The surface this nanobody covered was made mostly of loops, with prolines and leucines set among acidic side chains and a piece of helix alongside. It belonged to a GCN5-related N-acetyltransferase from Salinispora.

Target sequence: MNDSDPTRGPAIRPAAADDAAAVAAVYVRSWRAAYAELLPKEVLASLDEADWARRFRSRWDPARCTLLAFTPGRVIGVAMAGPDRQDPLLAEIYAIYVLPSVQGQGVGAALLDAAIAHLDAPLVRLWCAAANNGSRRFYESQGFALDGATGSYEISGHRLATVRYVCPR

Starting nanobody: QLQLVESGGGLVQAGGSLRLSCTASGSTYNMGWFRQGPGKEREFVAVIYRRSGLTYYVDSVKGRFTISRDNAKNTLYLQMNSLKSEDTAVYYCAARVGPYSLETYWGKGTRVTVSS

Predicted structure:
């Protein structure tokens, strides 16, 4: 029997520095799938797993929360969390990514719950692309609500509008 | 209502050390240090979370600065070692009073000047 209880989701552990390549693979592949309709093909094609692995390793901090969801021999999801970038006395989910092949199986919810538990913070914020309806629906289903803040993210000269969500826990 | 009073700032030569303190007039939750250098916007330096005890630092101070707190004394500390001229700034203590508080309280700051 695999480690996952159907009601508890997949196995989750903290990432180590040696996980950088696996983290990068999940990040790049999930980004390409999620933003296929929102960013130009050239921007998505420019994403490079090796480059992202080097970036994750160079910024590695064992005190920061990076959690992996996995099955034997395979990392299938990642969550990154820590101090809110605009108000570090609050907490923020920086990213949740799940490989496209395993989406819809509760992996994202399990990662979100584990990240919030790790942060031990009663108010958690996150930013989501305004046009990413799937992710917005997911966060709303998990108890997040818009707080009215808006922003943008720039990648390779392309601007992507964002909205902020908050969830009391 | 909550008052935060910083101390420990001063003039120090590059490579030197200082220890900043911040005493709160009452109970606090998460606390942190911020700084504002000449002509710059205020930036995050370090935070310590009350329940978990987790600490986070801006990259430029990792390995040199250590944040800590004494909850019985309502006091926050910042040990600053291997100081560099770019650490010159007014250092501000910041705190929340509870886990659900939406308001951040700030001290008036203490000046740190690092001479080369």
């Amino acid at each position: 029997m695999n480690d996952s209880d159907p009601t508890r989701g997949p196995a989750i552990r903290p990432a180590a520095a040696d996980d950088a390549a696996a983290v990068a693979a999940v990040y790049v592949r999930s980004w390409r799938a999620a933003y296929a309709e929102l960013l130009p093909k050239e921007v998505l094609a420019s994403l490079d797993e090796a480059d992202w692995a080097r970036r994750f390793r160079s910024r590695w901090d064992p005190a920061r929360c990076t959690l992996l969801a996995f099955t034997p021999g395979r990392v299938i999801g990642v969550a990154m969390a820590g101090p809110d970038r605009q108000d570090p006395l609050l907490a923020e989910i920086y990213a949740i990514y799940v490989l496209p092949s395993v989406q819809g199986q509760g992996v994202g919810a399990a990662l979100l719950d584990a990240a919030i538990a790790h942060l031990d913070a009663p108010l958690v914020r996150l930013w989501c692309a305004a046009a990413n309806n799937g992710s917005r629906r997911f966060y709303e289903s998990q108890g997040f609500a818009l707080d009215g803040a808006t922003g943008s993210y720039e990648i390779s000269g392309h601007r992507l509008a964002t909205v902020r969500y908050v969830c009391p826990r | 209502q909550l008052q935060l009073v910083e101390s420990g700032g001063g003039l120090v030569q590059a490579g030197g050390s200082l220890r900043l303190s911040c005493t709160a007039s009452g109970s606090t939750y998460n606390m942190g240090w911020f700084r504002q250098g000449p002509g710059k916007e205020r930036e995050f330096v370090a935070v310590i979370y009350r329940r978990s005890g987790l600490t986070y630092y801006v990259d430029s101070v990792k390995g040199r600065f250590t944040i800590s707190r004494d909850n019985a004394k309502n006091t926050l500390y910042l040990q600053m070692n291997s100081l560099k001229s770019e650490d010159t700034a007014v250092y501000y203590c910041a705190a929340r009073v509870g886990p659900y508080s939406l308001e951040t309280y700030w001290g008036k700051g203490t000046r740190v000047t690092v001479s080369s």

All structures, and the effect of every substitution, were inferred by computation rather than measured. Residues are numbered sequentially along each chain, not by an antibody scheme.

In the starting model, the binder's F34, F44 and V47 gathered around the target's P88 and L89, while its Y29, P99 and Y100 met the target's P122. Salt bridges joined the binder's R51, K62 and R96 to the target's D120, D61 and D87, respectively. Each variant was built on the best design so far, the current lead.

The L54K/R96K variant's predicted affinity rose far above that of the starting design. The binder's L54 had rested against the target's H118, and lysine instead formed hydrogen bonds with that histidine's side chain and backbone. At position 96, lysine kept arginine's salt bridge to the target's D87 and its packing against L89 and L90. The binder's S52 also gained contact with the target's D120. The new hydrogen bonds offered a plausible explanation, but neither substitution was tested alone. Both were carried forward.

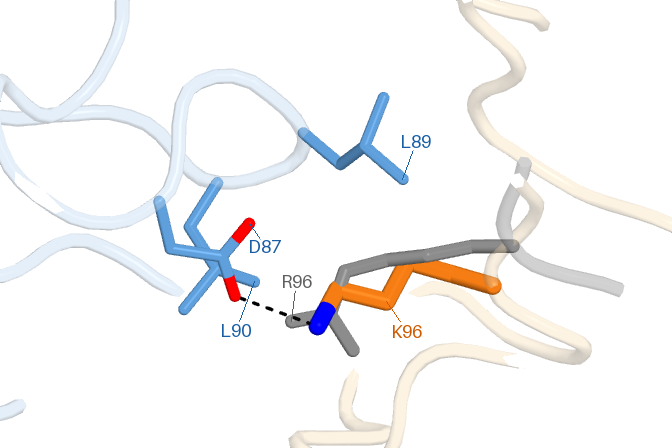
R96K beside the target's D87, L89 and L90, with the old side chain in gray, the new one in orange and target residues in blue. The close-ups each come from a single predicted structure, whose polar contacts are dashed; the text goes by what most predictions agree on, which may be fewer bonds.

Variant Y49L/P99L behaved in the model as a poorer binder than the current lead. The binder's Y49 had hydrogen-bonded to the target's backbone at P88 and L90 and leaned on A121. Leucine, with no hydroxyl to offer, only grazed the target's L119 and D120. Position 99 stayed against the target's P122, though the binder's Y100 lost that contact. The missing hydrogen bonds may have mattered, and the pair was dropped.

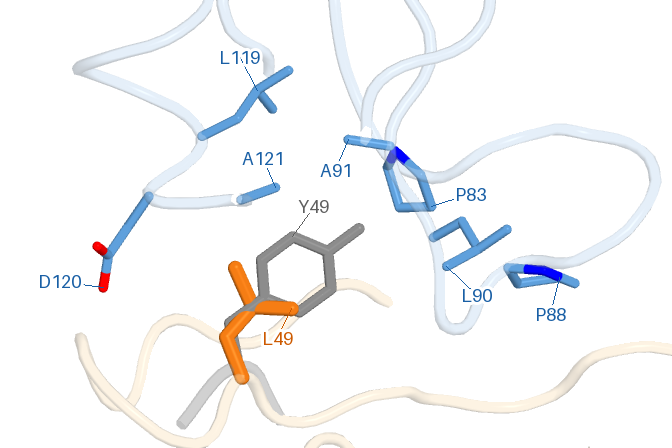
Y49L among target residues including P88, L90, L119, D120 and A121.

In the Y29I/G32S variant, predicted binding was far weaker than in the current lead. Both positions actually drew closer to the target, isoleucine to P122 and serine to L89. Elsewhere, however, the binder's S52 and Y100 lost their packing against the target's D120 and P122. Closer local contact may have come at the expense of the neighbors' fit, and neither substitution was kept.

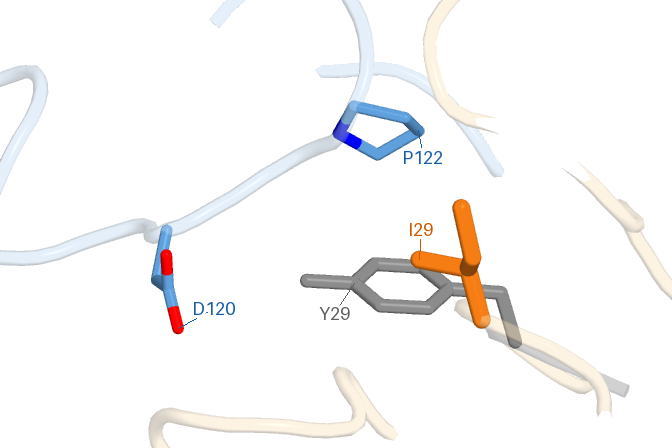
Y29I next to the target's D120 and P122.

When P99R was put into the binder, computed affinity held about level. Arginine lay against the target's P122 as proline had, presumably using the hydrocarbon part of its side chain. The salt bridge from the binder's R51 to the target's D120 disappeared without an evident net cost. The current lead kept its proline.

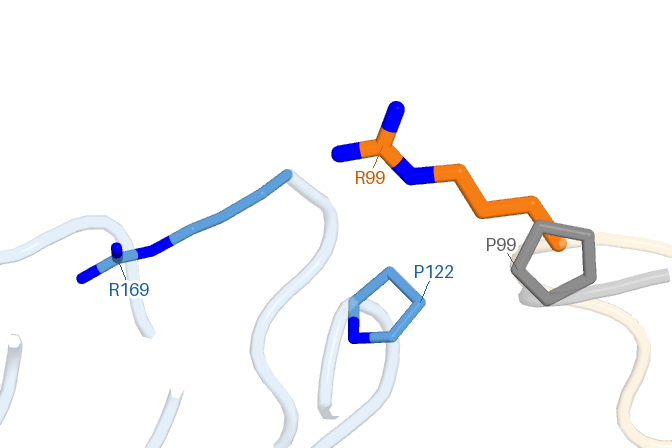
P99R with the target's P122 and R169.

N30D with Y56F yielded a binder predicted to grip the target more firmly than the current lead. Aspartate gave up asparagine's hydrogen bond to the backbone of the target's L89 and most of its contact there, while phenylalanine remained against the target's P83. The binder's Y49 gained packing with the target's L89, and its R51 gained hydrogen bonds to the target's backbone at D120 and A121. These gains may have outweighed the losses, which included a hydrogen bond from the binder's S52 backbone to the target's D120 and contact between the binder's L102 and the target's L123. This variant became the current lead.

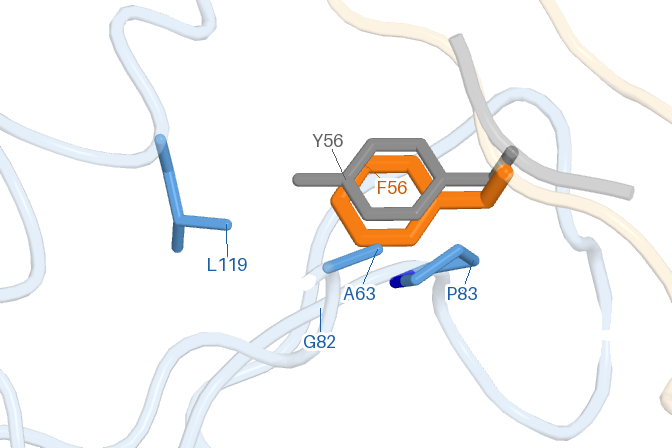
Y56F near the target's A63, G82, P83 and L119.

With F56W and Y100L made, the nanobody was expected to bind far worse. Tryptophan spread beyond the target's P83 to R64, C65, G82, H118 and L119, and leucine retained tyrosine's contacts with the target's P122 and L123. Yet the binder's R51 lost its new backbone hydrogen bonds, and its Y49 came away from the target's L89. The bulky ring may have shifted the binder, though the smaller residue at 100 could also have been responsible. Both were discarded.

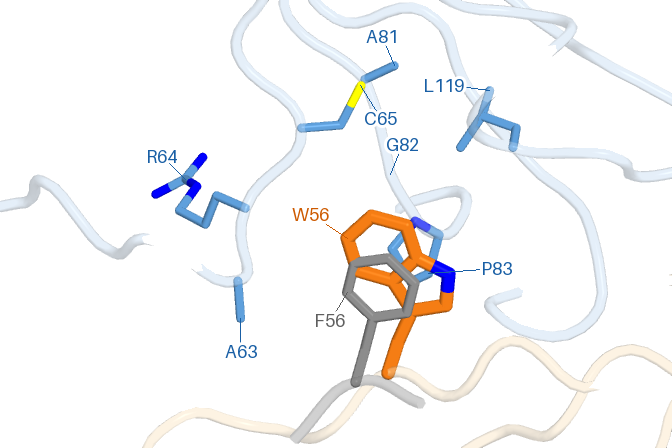
F56W amid target residues including R64, C65, G82, P83 and L119.

The F56Y variant's modelled affinity climbed above the current lead's. The restored tyrosine kept contact with the target's P83, added G82 and hydrogen-bonded to H118, something phenylalanine's side chain cannot do. It was carried forward. Because the new lead differed from the L54K/R96K design only by N30D, this also isolated the aspartate as helpful, perhaps through its effect on neighboring side chains.

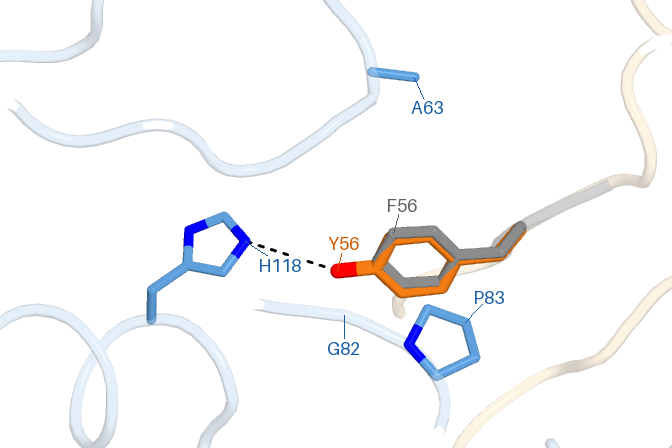
F56Y with the target's A63, G82, P83 and H118.

Variant D30V/K96I was predicted to be a severely compromised binder relative to the current lead. Valine made new nonpolar contacts with the target's L89 and P122. Isoleucine still met L89 but lost L90 and the salt bridge to the target's D87, and the binder's Y49 lost its hydrogen bond to the target's P88. Leaving an acidic residue without its partner was a likely cost, although the two substitutions could not be separated. The lead stood.

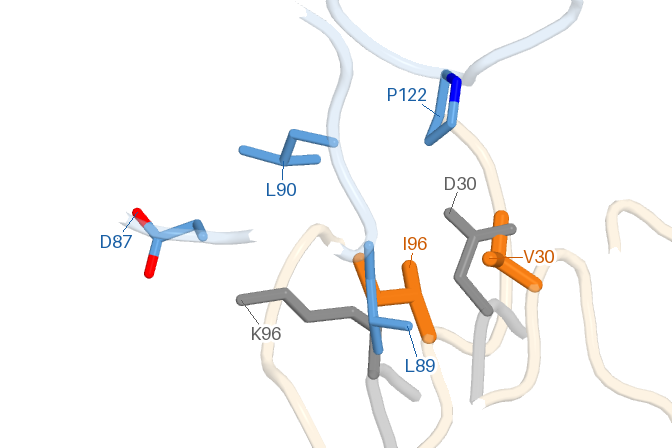
K96I and D30V alongside the target's D87, L89, L90 and P122.

In the Y100K variant, the computed association with the target was much weaker than in the current lead. Tyrosine had lain across the target's P122 and L123, whereas lysine only skimmed them and P168. The binder's R51 also lost its hold on the target's A121 and P122. A broad ring probably suited this nonpolar patch better than a flexible, charged chain, and tyrosine stayed.

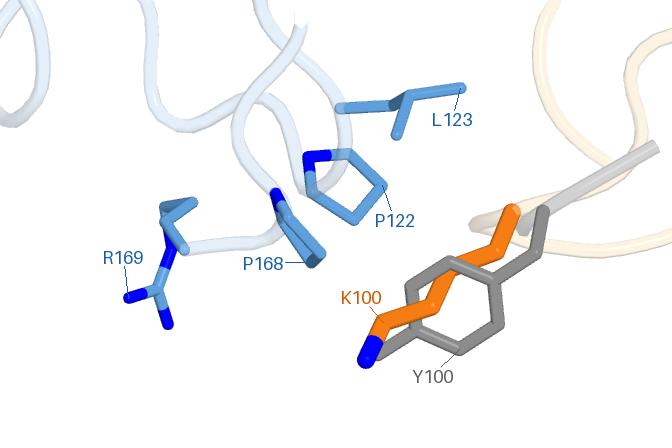
Y100K by the target's P122, L123, P168 and R169.

When K54S went into the binder, predicted affinity fell sharply. In the current lead, lysine rested against the target's H118, though without its earlier hydrogen bonds. Serine found no consistent partner, and the binder's Y49 lost contact with the target's P83. Since leucine and lysine had both reached the histidine, serine was probably too short. Lysine was retained.

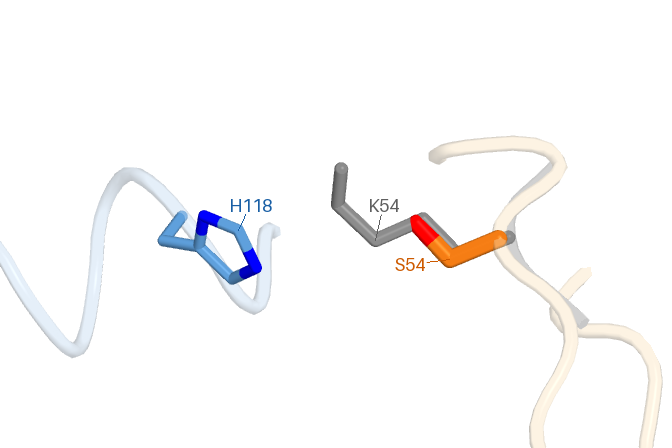
K54S and the target's H118.

L102N gave a binder expected to hold the target far less firmly than the current lead. Leucine had only brushed the target's D87, L90 and L123, and asparagine did much the same while also approaching R125, so the direct contacts explained little. The cost may have been indirect: the binder's Y49 lost packing with the target's P83 and L89, and its R51 lost the hydrogen bond to the target's D120 backbone. The substitution was dropped.

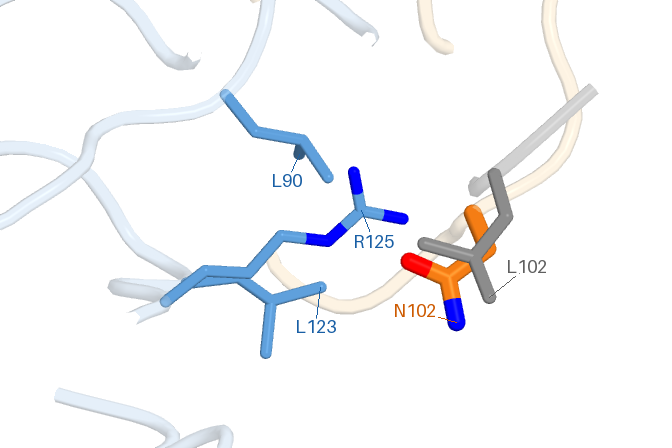
L102N near the target's L90, L123 and R125.

Once S52Y was made, the design was predicted to bind far worse. Tyrosine kept serine's contact with the target's D120, and the binder's backbone at positions 52 and 53 gained hydrogen bonds to that aspartate. Next door, however, the binder's R51 lost both its packing against D120 and its hydrogen bond to that residue's backbone. The large ring may have displaced a more useful arrangement, so serine remained.

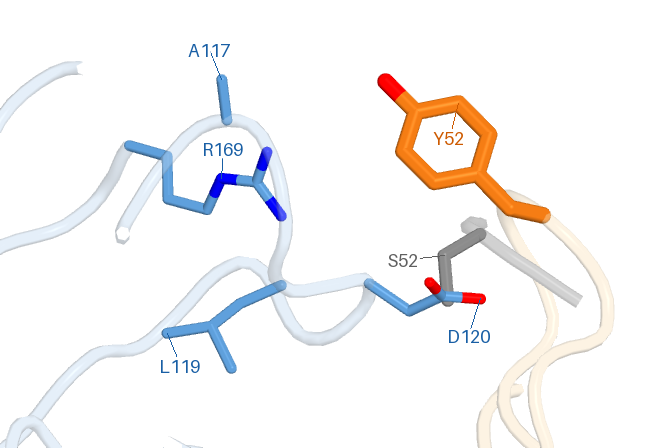
S52Y beside the target's A117, L119, D120 and R169.

The Y56H variant's computed affinity sank far below the current lead's. Tyrosine had covered the target's G82 and P83 while hydrogen-bonding to H118. With histidine, the model gave no reliable placement, so there were no new contacts to interpret. The smaller, more polar ring might have filled the site less well than either tyrosine or phenylalanine, but that was conjecture. The lead was unchanged.

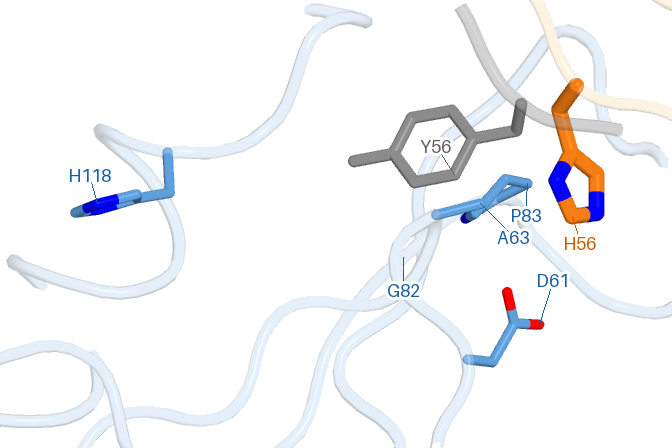
Y56H with target residues including G82, P83 and H118.

Variant Y29R/G32A behaved in the prediction as a much weaker binder than the current lead. Arginine preserved tyrosine's contact with the target's P122, and alanine pressed against the target's L89, which glycine had hardly reached. Meanwhile, the binder's Y49 lost contact with that leucine, and its R51 lost the hydrogen bonds to the target's D120 and A121 backbone. As with G32S, a side chain at 32 may have crowded the interface, but both variants also replaced Y29, leaving the cause open. Neither change was adopted.

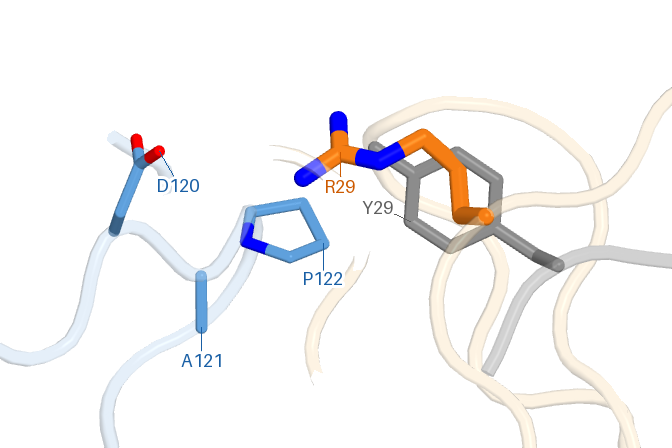
Y29R next to the target's D120, A121 and P122.

In the A95Y/L102F variant, modelled binding was weaker than in the current lead. Despite its size, tyrosine made only glancing contact with the target's L89, as alanine had. Phenylalanine settled against the target's L90 and L123, but the salt bridge between the binder's D59 and the target's R64 was lost. Extra bulk at either position may have nudged the binder, and the pair was set aside.

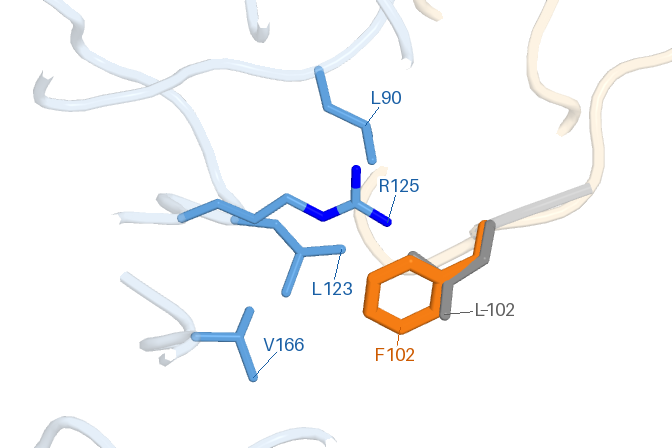
L102F among the target's L90, L123, R125 and V166.

The best design overall carried N30D, L54K and R96K, with position 56 back at its original tyrosine. It was predicted to bind far better than the starting nanobody, with a confidently modelled interface.

Final nanobody: QLQLVESGGGLVQAGGSLRLSCTASGSTYDMGWFRQGPGKEREFVAVIYRRSGKTYYVDSVKGRFTISRDNAKNTLYLQMNSLKSEDTAVYYCAAKVGPYSLETYWGKGTRVTVSS

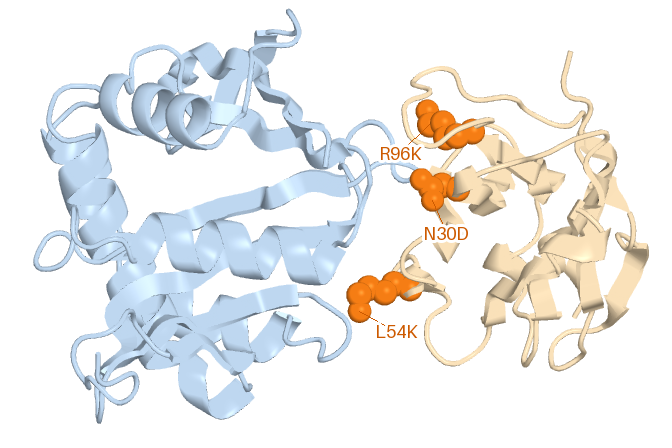
The final complex, with the target in pale blue, the binder in pale orange and side chains that differ from the start as orange spheres.

Around the target's loop from D87 to L90, the predictions favored a binder with a positive charge at 96 for the aspartate, nonpolar F34, F44 and V47 against the proline and leucine, and a tyrosine at 49 to hydrogen-bond with the backbone. Aspartate was preferred to asparagine at 30 despite making little direct contact. Near the target's H118, they favored a long side chain such as lysine at binder position 54, and a tyrosine at 56 that could both cover the target's P83 and reach the histidine. Along the target's D120 to L123, they favored the binder's R51 with its backbone hydrogen bonds, a small neighbor at 52 and an aromatic ring at 100. The binder's D59 and K62 added salt bridges to the target's R64 and D61.

The predictions argued against shortening binder position 54, enlarging 52, or placing histidine at 56, lysine at 100 or asparagine at 102. Paired substitutions suggested similar caution about replacing Y29 or Y49, removing the charge at 96 and adding bulk at 32, 56 or 95. Extra contact alone was a poor guide, as it often came with disruption of the binder's Y49 or R51 and weaker predicted binding.